Mutational analysis of a minibinder directed at a Gemmobacter Hpt domain

Target, an Hpt domain-containing protein from Gemmobacter: MSMSETPGHSATTTRPDPLGAIRQRFLALADSYSVEIEILMEDAADPAQTAEALGEVGAIAHRVAGVAATLGFERLGDLAARLDRQLTEARRQGALSVDSHDGLIREFHAAMEDLLERGRR

Starting binder, 89 residues: PTELQRLVGENGPEARELVKEGKLAVRMVMHLNAGKPYDPAVIAEIERLADEYEAILKQKFPKIAELLKAELSEEIKEFAEEQAAIAAQ

This is the structural model for those sequences.
Amino acid sequence: MSMSETPGHSATTTRPDPLGAIRQRFLALADSYSVEIEILMEDAADPAQTAEALGEVGAIAHRVAGVAATLGFERLGDLAARLDRQLTEARRQGALSVDSHDGLIREFHAAMEDLLERGRR
Amino acid sequence: PTELQRLVGENGPEARELVKEGKLAVRMVMHLNAGKPYDPAVIAEIERLADEYEAILKQKFPKIAELLKAELSEEIKEFAEEQAAIAAQ
């Protein structure tokens, strides 16, 4: 099929999406991040593990914040950036706690799960 | 905290990382197969992964290996029951 694009022919040809493969690889990473966040929040409930577990959640948020907006996942990227800043500042102050961060972590996790559900449609 | 969590805390970061890896390996397969009907190949893969991490942990952390295997075995049973319930719908 040529580069001709009409309503009757759009079902047989599409323009290449140069970010499509990267987006799909990100969705595979997001599956892993989602499960890992659940495990980390279980660990964070133990006071002896809170700082380390929340630090690891922050690392996930940092990685997602670096790429999500570029891939068109604006809400997820915004939540990731907010969480990354919040956890980074709390870590610097020695103030990481579940109570302070649980709400934003749950929003971030829920946004990721919503993205994954839509990607499977 | 559970007995597993307490023992992991007492045994330091190597034990913590291996336990986290084992949970992630098993739970990732369940996550990717959530909402699907029972598939014995999927259950066998999850059981194999649980056995693999039990064996790795047993070398240095035998009680942790036992407790992780018990926890994952219960999760696998619950997952299989959820898949069977979907098949009955």
């Amino acid at each position: 099929m040529s580069m001709s694009e009409t309503p009757g022919h759009s079902a047989t040809t599409t323009r290449p999406d140069p970010l499509g493969a990267i987006r799909q690889r990100f969705l595979a990473l997001a599956d892993s991040y989602s499960v890992e966040i659940e495990i980390l929040m279980e660990d964070a409930a133990d006071p002896a593990q809170t700082a380390e577990a929340l630090g690891e959640v922050g690392a996930i948020a940092h990685r997602v914040a670096g790429v999500a907006a570029t891939l068109g996942f604006e809400r997820l990227g915004d939540l990731a950036a907010r969480l990354d800043r919040q956890l980074t500042e709390a870590r610097r102050q020695g103030a990481l706690s579940v109570d302070s961060h649980d709400g934003l972590i749950r929003e971030f996790h829920a946004a990721m799960e919503d993205l994954l559900e839509r990607g499977r449609r | 905290p559970t007995e597993l969590q307490r023992l992991v805390g007492e045994n330091g970061p190597e034990a913590r990382e291996l336990v986290k890896e084992g949970k992630l390996a098993v739970r990732m397969v369940m996550h990717l197969n959530a909402g699907k009907p029972y598939d014995p190949a999927v259950i066998a893969e999850i059981e194999r992964l649980a056995d693999e991490y039990e064996a790795i942990l047993k070398q240095k952390f035998p009680k942790i290996a036992e407790l992780l295997k018990a926890e994952l075995s219960e999760e696998i049973k619950e997952f299989a029951e959820e898949q069977a319930a979907i098949a009955a719908q």

The site was a largely helical, acidic surface of the target, where Asp31, Glu36, Glu42, Asp43, Glu52 and Glu56 surrounded the nonpolar Val35, Ile39 and Leu40. The binder faced it mainly with helix 2, with a further contact from helix 1. All structures and changes in binding described here came from prediction, not from measurement. Each mutant was compared with its parent, the best design up to that point.

1. Our calculations indicated that glutamate in place of Lys20, with arginine in place of Lys23, strongly disfavored complex formation. In the parent, these helix 2 lysines had formed salt bridges to the target, Lys20 with Glu36 and Glu56 and Lys23 with Glu42. The mutant could not be placed reliably on the target. Arginine preserved a positive charge, so the likelier cause was Glu20, an acid introduced among acids. The starting design was retained.

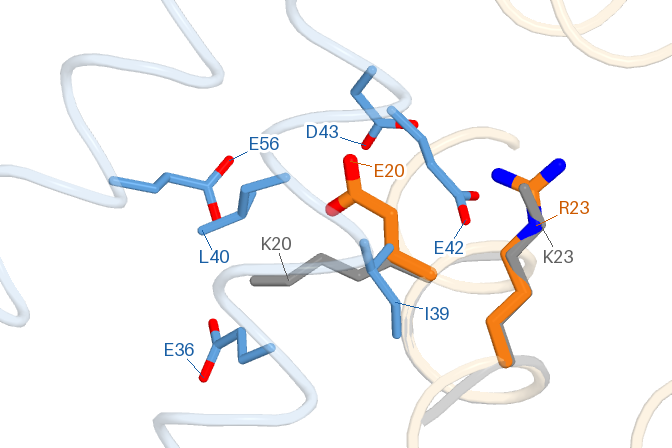
Glu20 and Arg23 laid onto the parent's pose near target Glu36, Glu42 and Glu56, with old side chains gray, new ones orange and target residues blue. Throughout, dashed lines are the polar contacts of just the one model drawn; some don't hold up in repeat predictions, and the text doesn't count them.

2. The mutant with alanine in place of Leu7 and arginine in place of His31 was classified as strongly affinity-enhancing in the prediction. Position 7, in helix 1, made no lasting contact either way. His31, in helix 2, had hydrogen-bonded to target Asp31; the longer, charged arginine formed salt bridges with both Asp31 and Glu113 and still lay against Val35, although it approached the target's Arg120. Binder Met28 also gained contact with Val35, while Lys23 lost its salt bridge and Leu32 left the target. The new ion pairs probably explained the gain, though Ala7 was not tested separately. This mutant became the parent.

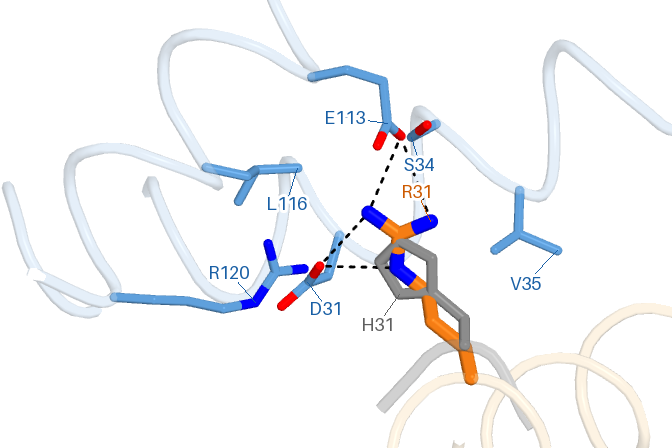
Arginine in place of His31, with target Asp31, Val35, Glu113 and Arg120.

3. Next to the parent, the mutant with tyrosine in place of Arg6 and serine in place of Arg16 was predicted to bind far worse. Arg6, in helix 1, had only grazed target Asp46, but Arg16, in helix 2, had paired with Asp43, Glu52 and Glu56. Neither replacement held a contact, and binder Lys20 also lost its hold on Glu36. Serine, short and uncharged, was presumably unable to serve this acidic cluster.

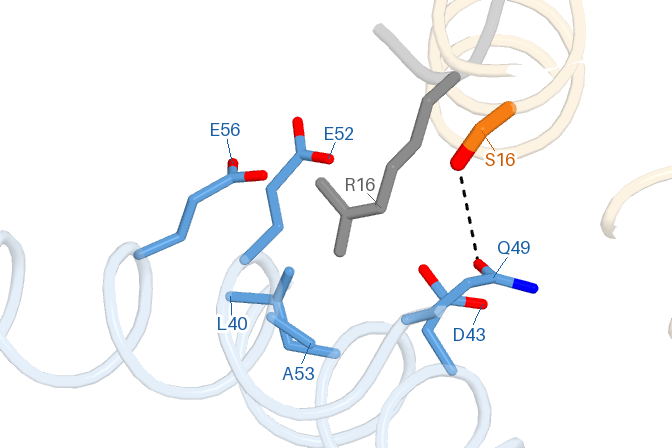
Serine in place of Arg16, with target Asp43, Glu52 and Glu56.

4. With tyrosine in place of Leu24 and serine in place of Arg27, predicted affinity was greatly reduced. Both positions lay midway along helix 2. Leu24 had rested on target Val35, Glu36 and Ile39, while Arg27 had covered Val35 and Ile39 and paired with Glu42. No dependable complex emerged. A bulky ring may have crowded the nonpolar patch, and serine could supply neither the reach nor the charge of arginine.

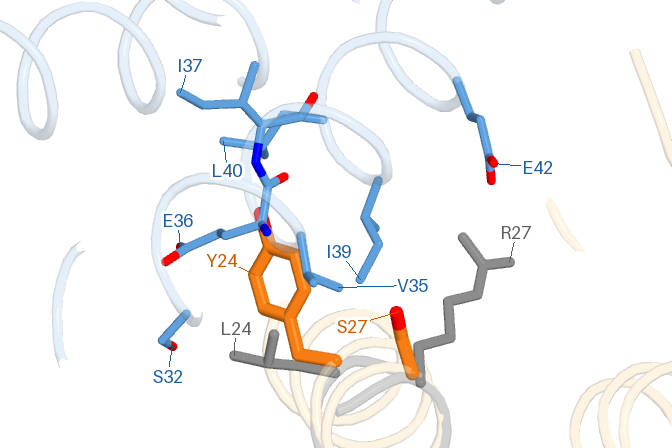
Tyr24 and Ser27 laid onto the parent's pose, with target Val35, Glu36, Ile39 and Glu42.

5. When asparagine stood in place of Arg6 and phenylalanine in place of Lys23, the computed affinity fell sharply. Arg6 had been peripheral, and Lys23 had lain against target Ile39. Although phenylalanine might seem a good partner for isoleucine, the mutant's position on the target was uncertain. The removal of positive charge from a binder facing an acidic surface was one possible reason.

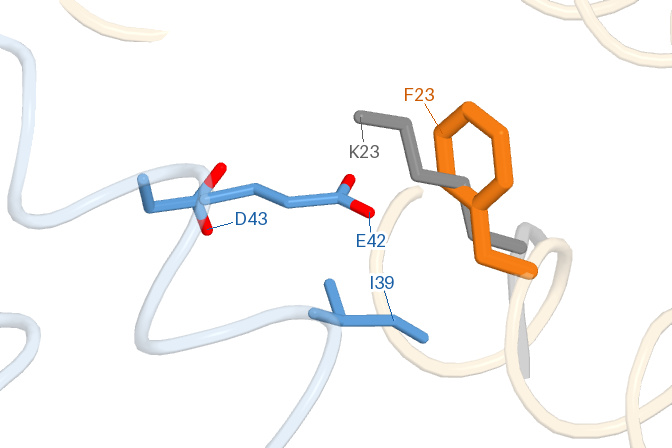
Phenylalanine in place of Lys23, with target Ile39, Glu42 and Asp43.

6. Versus the parent, the mutant with histidine in place of Lys20 and methionine in place of Lys23 was predicted to be much the weaker binder. Again no trustworthy arrangement was found. Methionine could in principle have imitated the contact of Lys23 with target Ile39, but histidine, short and mostly neutral, was a poor substitute for a lysine that had lain across Leu40 and paired with Glu36 and Glu56.

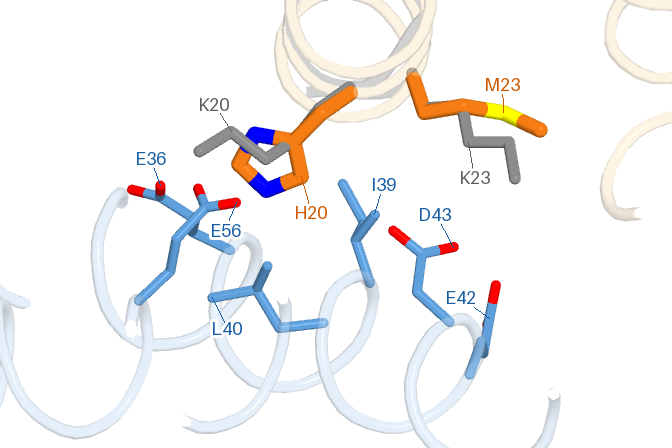
His20 and Met23 laid onto the parent's pose, with target Glu36, Ile39, Leu40 and Glu56.

7. Calculation indicated that phenylalanine in place of Leu24, with glutamate in place of Gln59, strongly disfavored the complex. Position 59, in helix 3, stayed clear of the target. Phe24 kept the contact with target Val35 but exchanged Glu36 and Ile39 for Ser32. Binder Lys20 lost its grip on Glu36, although Lys23 regained its salt bridge to Glu42. The ring appeared to fit less well than leucine and to disturb its neighbors.

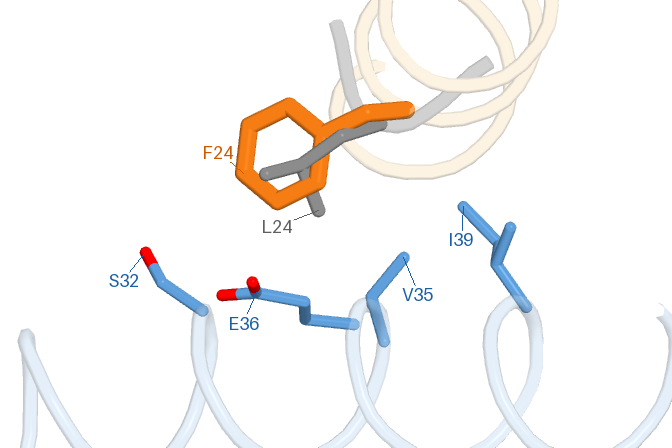
Phenylalanine in place of Leu24, with target Ser32, Val35, Glu36 and Ile39.

8. The combination of glutamine in place of Arg16 and tyrosine in place of Lys20 was classified by prediction as strongly affinity-reducing. Gln16 merely brushed target Asp43, Gln49 and Glu52. Tyr20 hydrogen-bonded to Glu36 and lay against Ile39 and Leu40, and binder Lys23 recovered its pairing with Glu42, but the salt bridges from positions 16 and 20 were gone. Neutral contacts seemed not to compensate for charge at this end of the site.

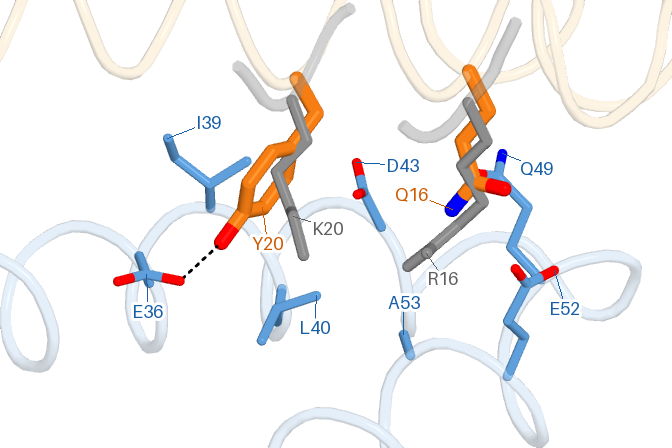
Gln16 and Tyr20 in place of arginine and lysine, with target Glu36, Ile39, Leu40, Asp43 and Glu52.

9. Alanine in place of Pro13, with phenylalanine in place of Leu24, gave a mutant expected to bind far worse than the parent. Pro13, early in helix 2, had made only slight contact with target Glu52, and alanine made none that persisted. Phe24 again shifted toward Ser32 and away from Glu36 and Ile39. The same shift and outcome with a different accompanying mutation pointed toward the phenylalanine.

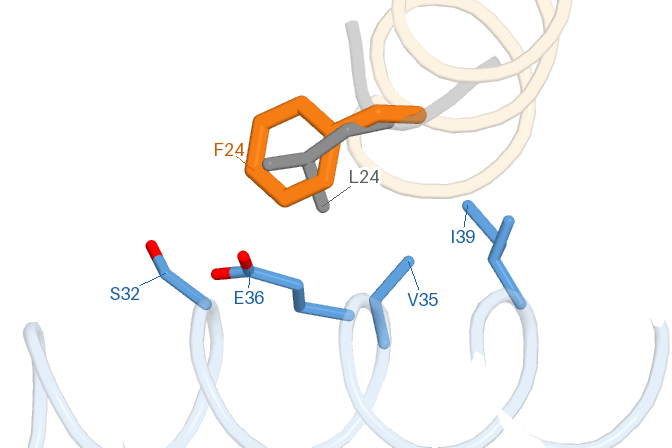
Phenylalanine in place of Leu24, beside target Ser32, Val35, Glu36 and Ile39.

10. With glutamate in place of both Gln59 and Ala87, predicted affinity was essentially unchanged. These positions, in helices 3 and 4, lay off the interface before and after mutation. Added negative charge was thus tolerated away from the site, which further implicated Phe24 in mutant 7. The parent was kept.

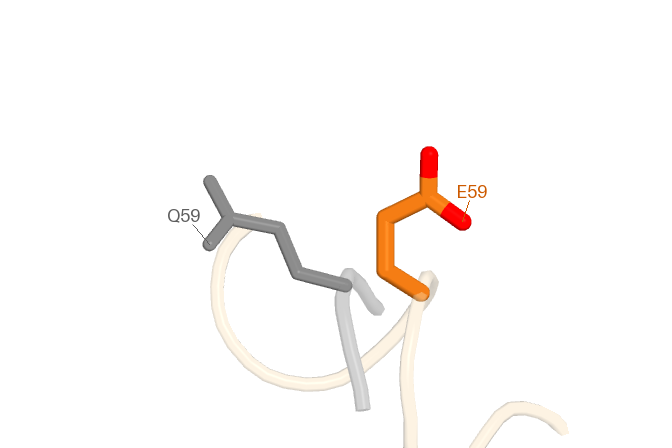
Glutamate in place of Gln59, with no target residue near enough to be drawn.

11. With arginine in place of Lys20 and glutamate in place of Arg31, the modelled affinity dropped steeply. No reliable complex was obtained from which to read new contacts. Position 20 kept its charge, whereas position 31 now offered a carboxylate where arginine had paired with target Asp31 and Glu113. Repulsion there was the more plausible explanation.

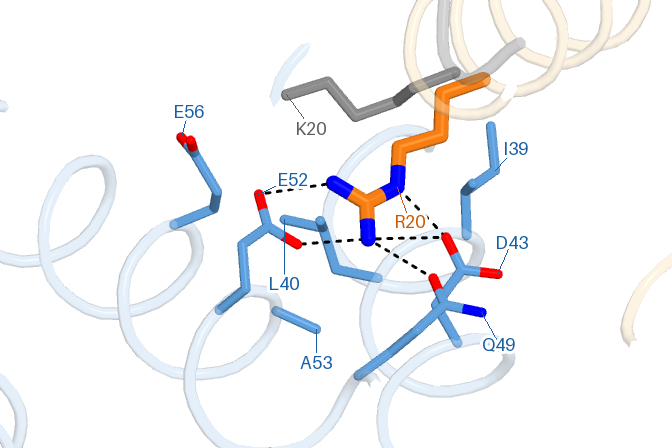
Arginine in place of Lys20, with target Leu40, Asp43, Glu52 and Glu56.

12. The mutant with arginine in place of Gln5 and serine in place of Gly9, both in helix 1, was predicted to be a weaker binder than the parent. Position 5 kept its main-chain hydrogen bond to target Gln49, but arginine did not reproduce the bond from the glutamine side chain to the backbone of Glu42. Ser9 only skimmed Asp46, Ala48 and Gln49. A specific hydrogen bond had apparently been traded for a charge that found no partner.

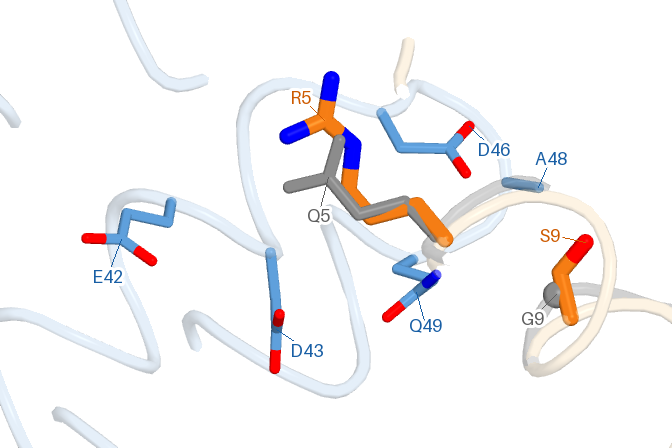
Arg5 and Ser9 in place of glutamine and glycine, with target Glu42, Asp46, Ala48 and Gln49.

13. Our calculations indicated that lysine in place of Arg6, with arginine in place of Leu32, favored complex formation. Lys6 gave up a marginal contact with target Asp46. Arg32, late in helix 2, came just within reach of target Asp31, where leucine had made no lasting contact. Extra positive charge near that acid may have helped, but such faint contacts did not fully explain the gain. Both mutations were carried forward in the new parent.

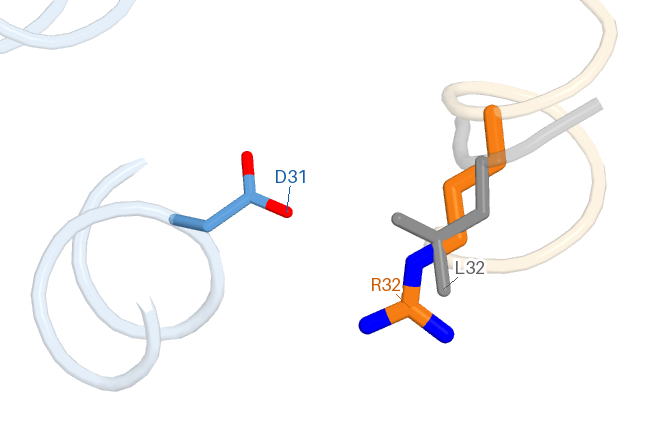
Arginine in place of Leu32, with target Asp31.

14. Methionine in place of Arg16, together with glutamate in place of Arg31, was predicted to be strongly affinity-reducing. The mutations removed the residues that had paired with target Asp43, Glu52 and Glu56 at one end of helix 2, and with Asp31 and Glu113 at the other. The binder no longer settled convincingly on the target. Either loss might have sufficed, in keeping with mutants 3, 8 and 11.

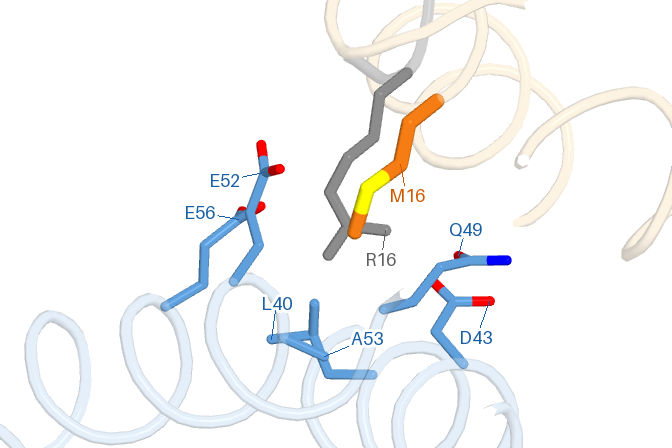
Methionine in place of Arg16, with target Asp43, Glu52 and Glu56.

15. Compared with the parent, the mutant with phenylalanine in place of Leu24 and methionine in place of Arg27 bound far worse in the prediction. This time Phe24 reached target Ile39 as well as Ser32 and Val35, but it still missed Glu36, and binder Lys20 no longer lay against Glu36 or Leu40. Met27 covered Val35 and Ile39 but could not pair with Glu42. A greasier center was apparently no substitute for the fit of leucine and the charge of arginine.

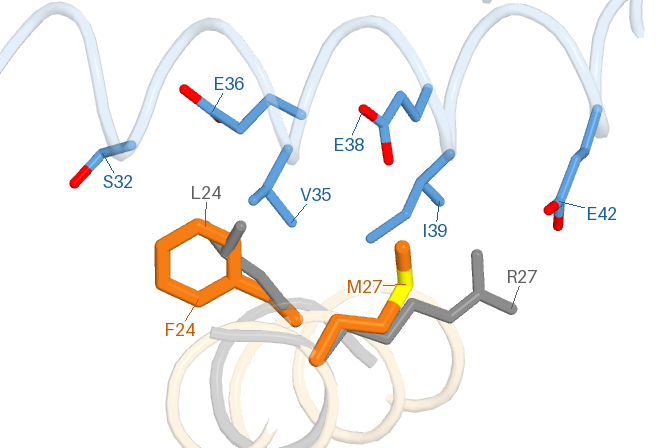
Phe24 and Met27 in place of leucine and arginine, with target Ser32, Val35, Ile39 and Glu42.

16. After arginine was put in place of Lys20 and lysine in place of the binder's own Glu52, predicted affinity was improved. Arg20 lay across target Ile39 and Leu40 and paired with Asp43 and Glu52, whereas lysine had paired with Glu36 and Glu56. In the rearrangement, binder Arg16 lost its salt bridges to Asp43 and Glu56, and Leu24 lost contact with Ile39. Lys52, in helix 3, did not touch the target but made the binder more positive, so either mutation could have contributed. The result also supported Glu31 as the cause of the loss in mutant 11. This mutant became the parent.

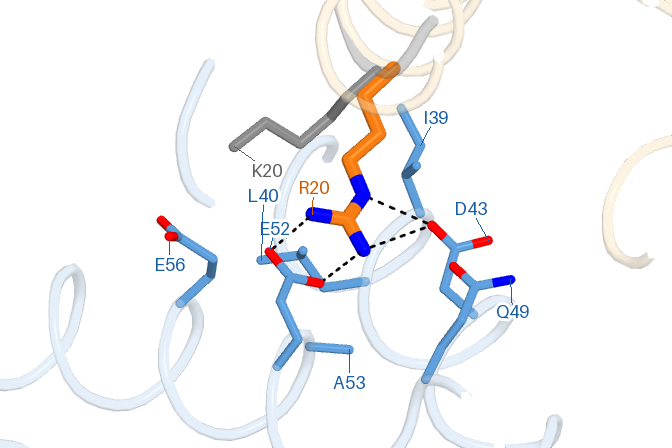
Arginine in place of Lys20, beside target Ile39, Leu40, Asp43 and Glu52.

17. With glutamate in place of Gln5 and arginine in place of Lys23, the expected affinity fell. Glu5 lost the hydrogen bonds to target Glu42 and Gln49 and only grazed Glu42 and Asp46; unlike an amide, a carboxylate cannot donate a hydrogen bond to a backbone carbonyl. Arg23 stayed on Ile39 and gained a salt bridge to Asp43, but binder Pro1 left Asp46, and Arg27 lifted off Val35 and Ile39. These losses seemed to outweigh the new pairing.

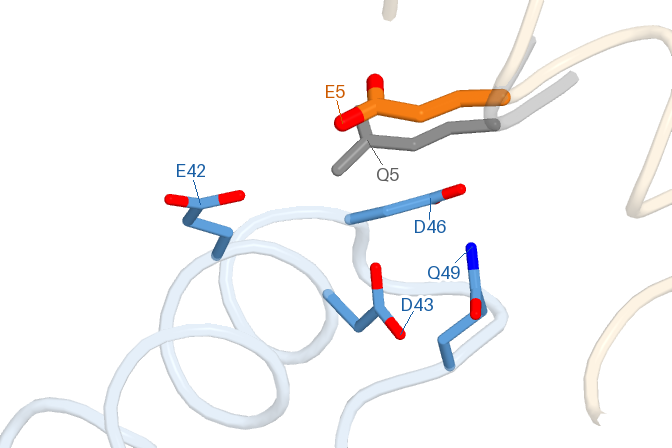
Glutamate in place of Gln5, with target Glu42, Asp46 and Gln49.

18. Versus the parent, the mutant with methionine in place of Arg31 and lysine in place of Arg32 was probably the weaker binder, according to the calculation. Met31 still touched target Asp31 but lost Val35 and the salt bridges to Asp31 and Glu113. Arg32 had formed its own salt bridge to Asp31 in this parent, and lysine did not sustain it. Relief from the like charge of target Arg120 apparently did not repay the lost ion pairs.

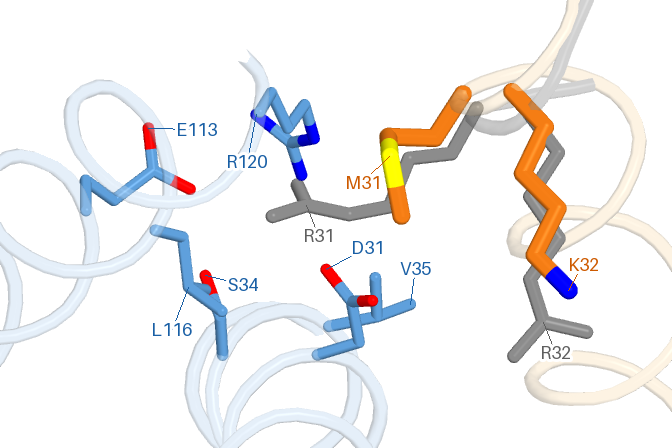
Met31 and Lys32 in place of arginines, with target Asp31, Val35, Glu113 and Arg120.

19. Calculation indicated that lysine in place of Arg20, with arginine in place of Met28, strongly disfavored complex formation. The binder adopted a different pose, with Lys20 paired to target Glu38 and Glu113, and Arg28 to Glu42. Since earlier parents had held the original pose with Lys20, suspicion fell on position 28 of helix 2, where methionine had covered Asp31, Ser32 and Val35. A charged group may have been unsuited to that packing role. The parent was kept.

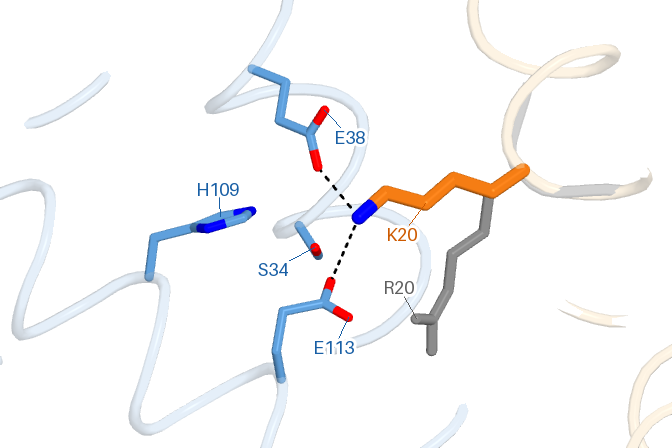
Lysine in place of Arg20, with the old binder laid onto the new pose near target Glu38 and Glu113.

The best design overall was mutant 16, which carried Lys6, Ala7, Arg20, Arg31, Arg32 and Lys52. It was predicted to bind far better than the starting design, and its interface was modelled with confidence.

Final binder: PTELQKAVGENGPEARELVREGKLAVRMVMRRNAGKPYDPAVIAEIERLADKYEAILKQKFPKIAELLKAELSEEIKEFAEEQAAIAAQ

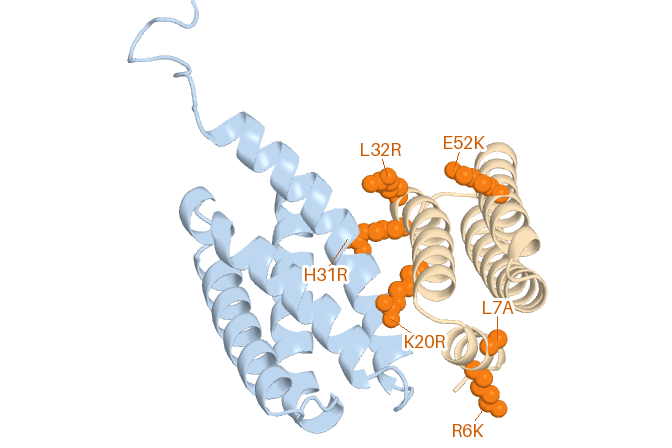
The final complex, with the target pale blue, the binder pale orange and the side chains that differ from the start as orange spheres.

The predictions favored a binder whose helix 2 offered a nonpolar center flanked by long, positively charged side chains. At one end, Arg16 and Arg20 engaged the target's Asp43 and Glu52; at the other, Arg31 and Arg32 engaged its Asp31, with Arg31 also reaching Glu113. Between them, Leu24 and Met28 covered target Val35, while Lys23 and Arg27 lay on Ile39, and Arg27 paired with Glu42. In helix 1, Gln5 supplied a neutral hydrogen-bond donor for the backbone of Glu42. Because mutations were made in pairs, these assignments remained inferences. The predictions argued against acidic or neutral replacements for the basic residues of helix 2, against aromatic rings at position 24, and against charge at positions 5 and 28. Positive charge was favored chiefly where it could meet a target carboxylate without displacing packing or a hydrogen bond.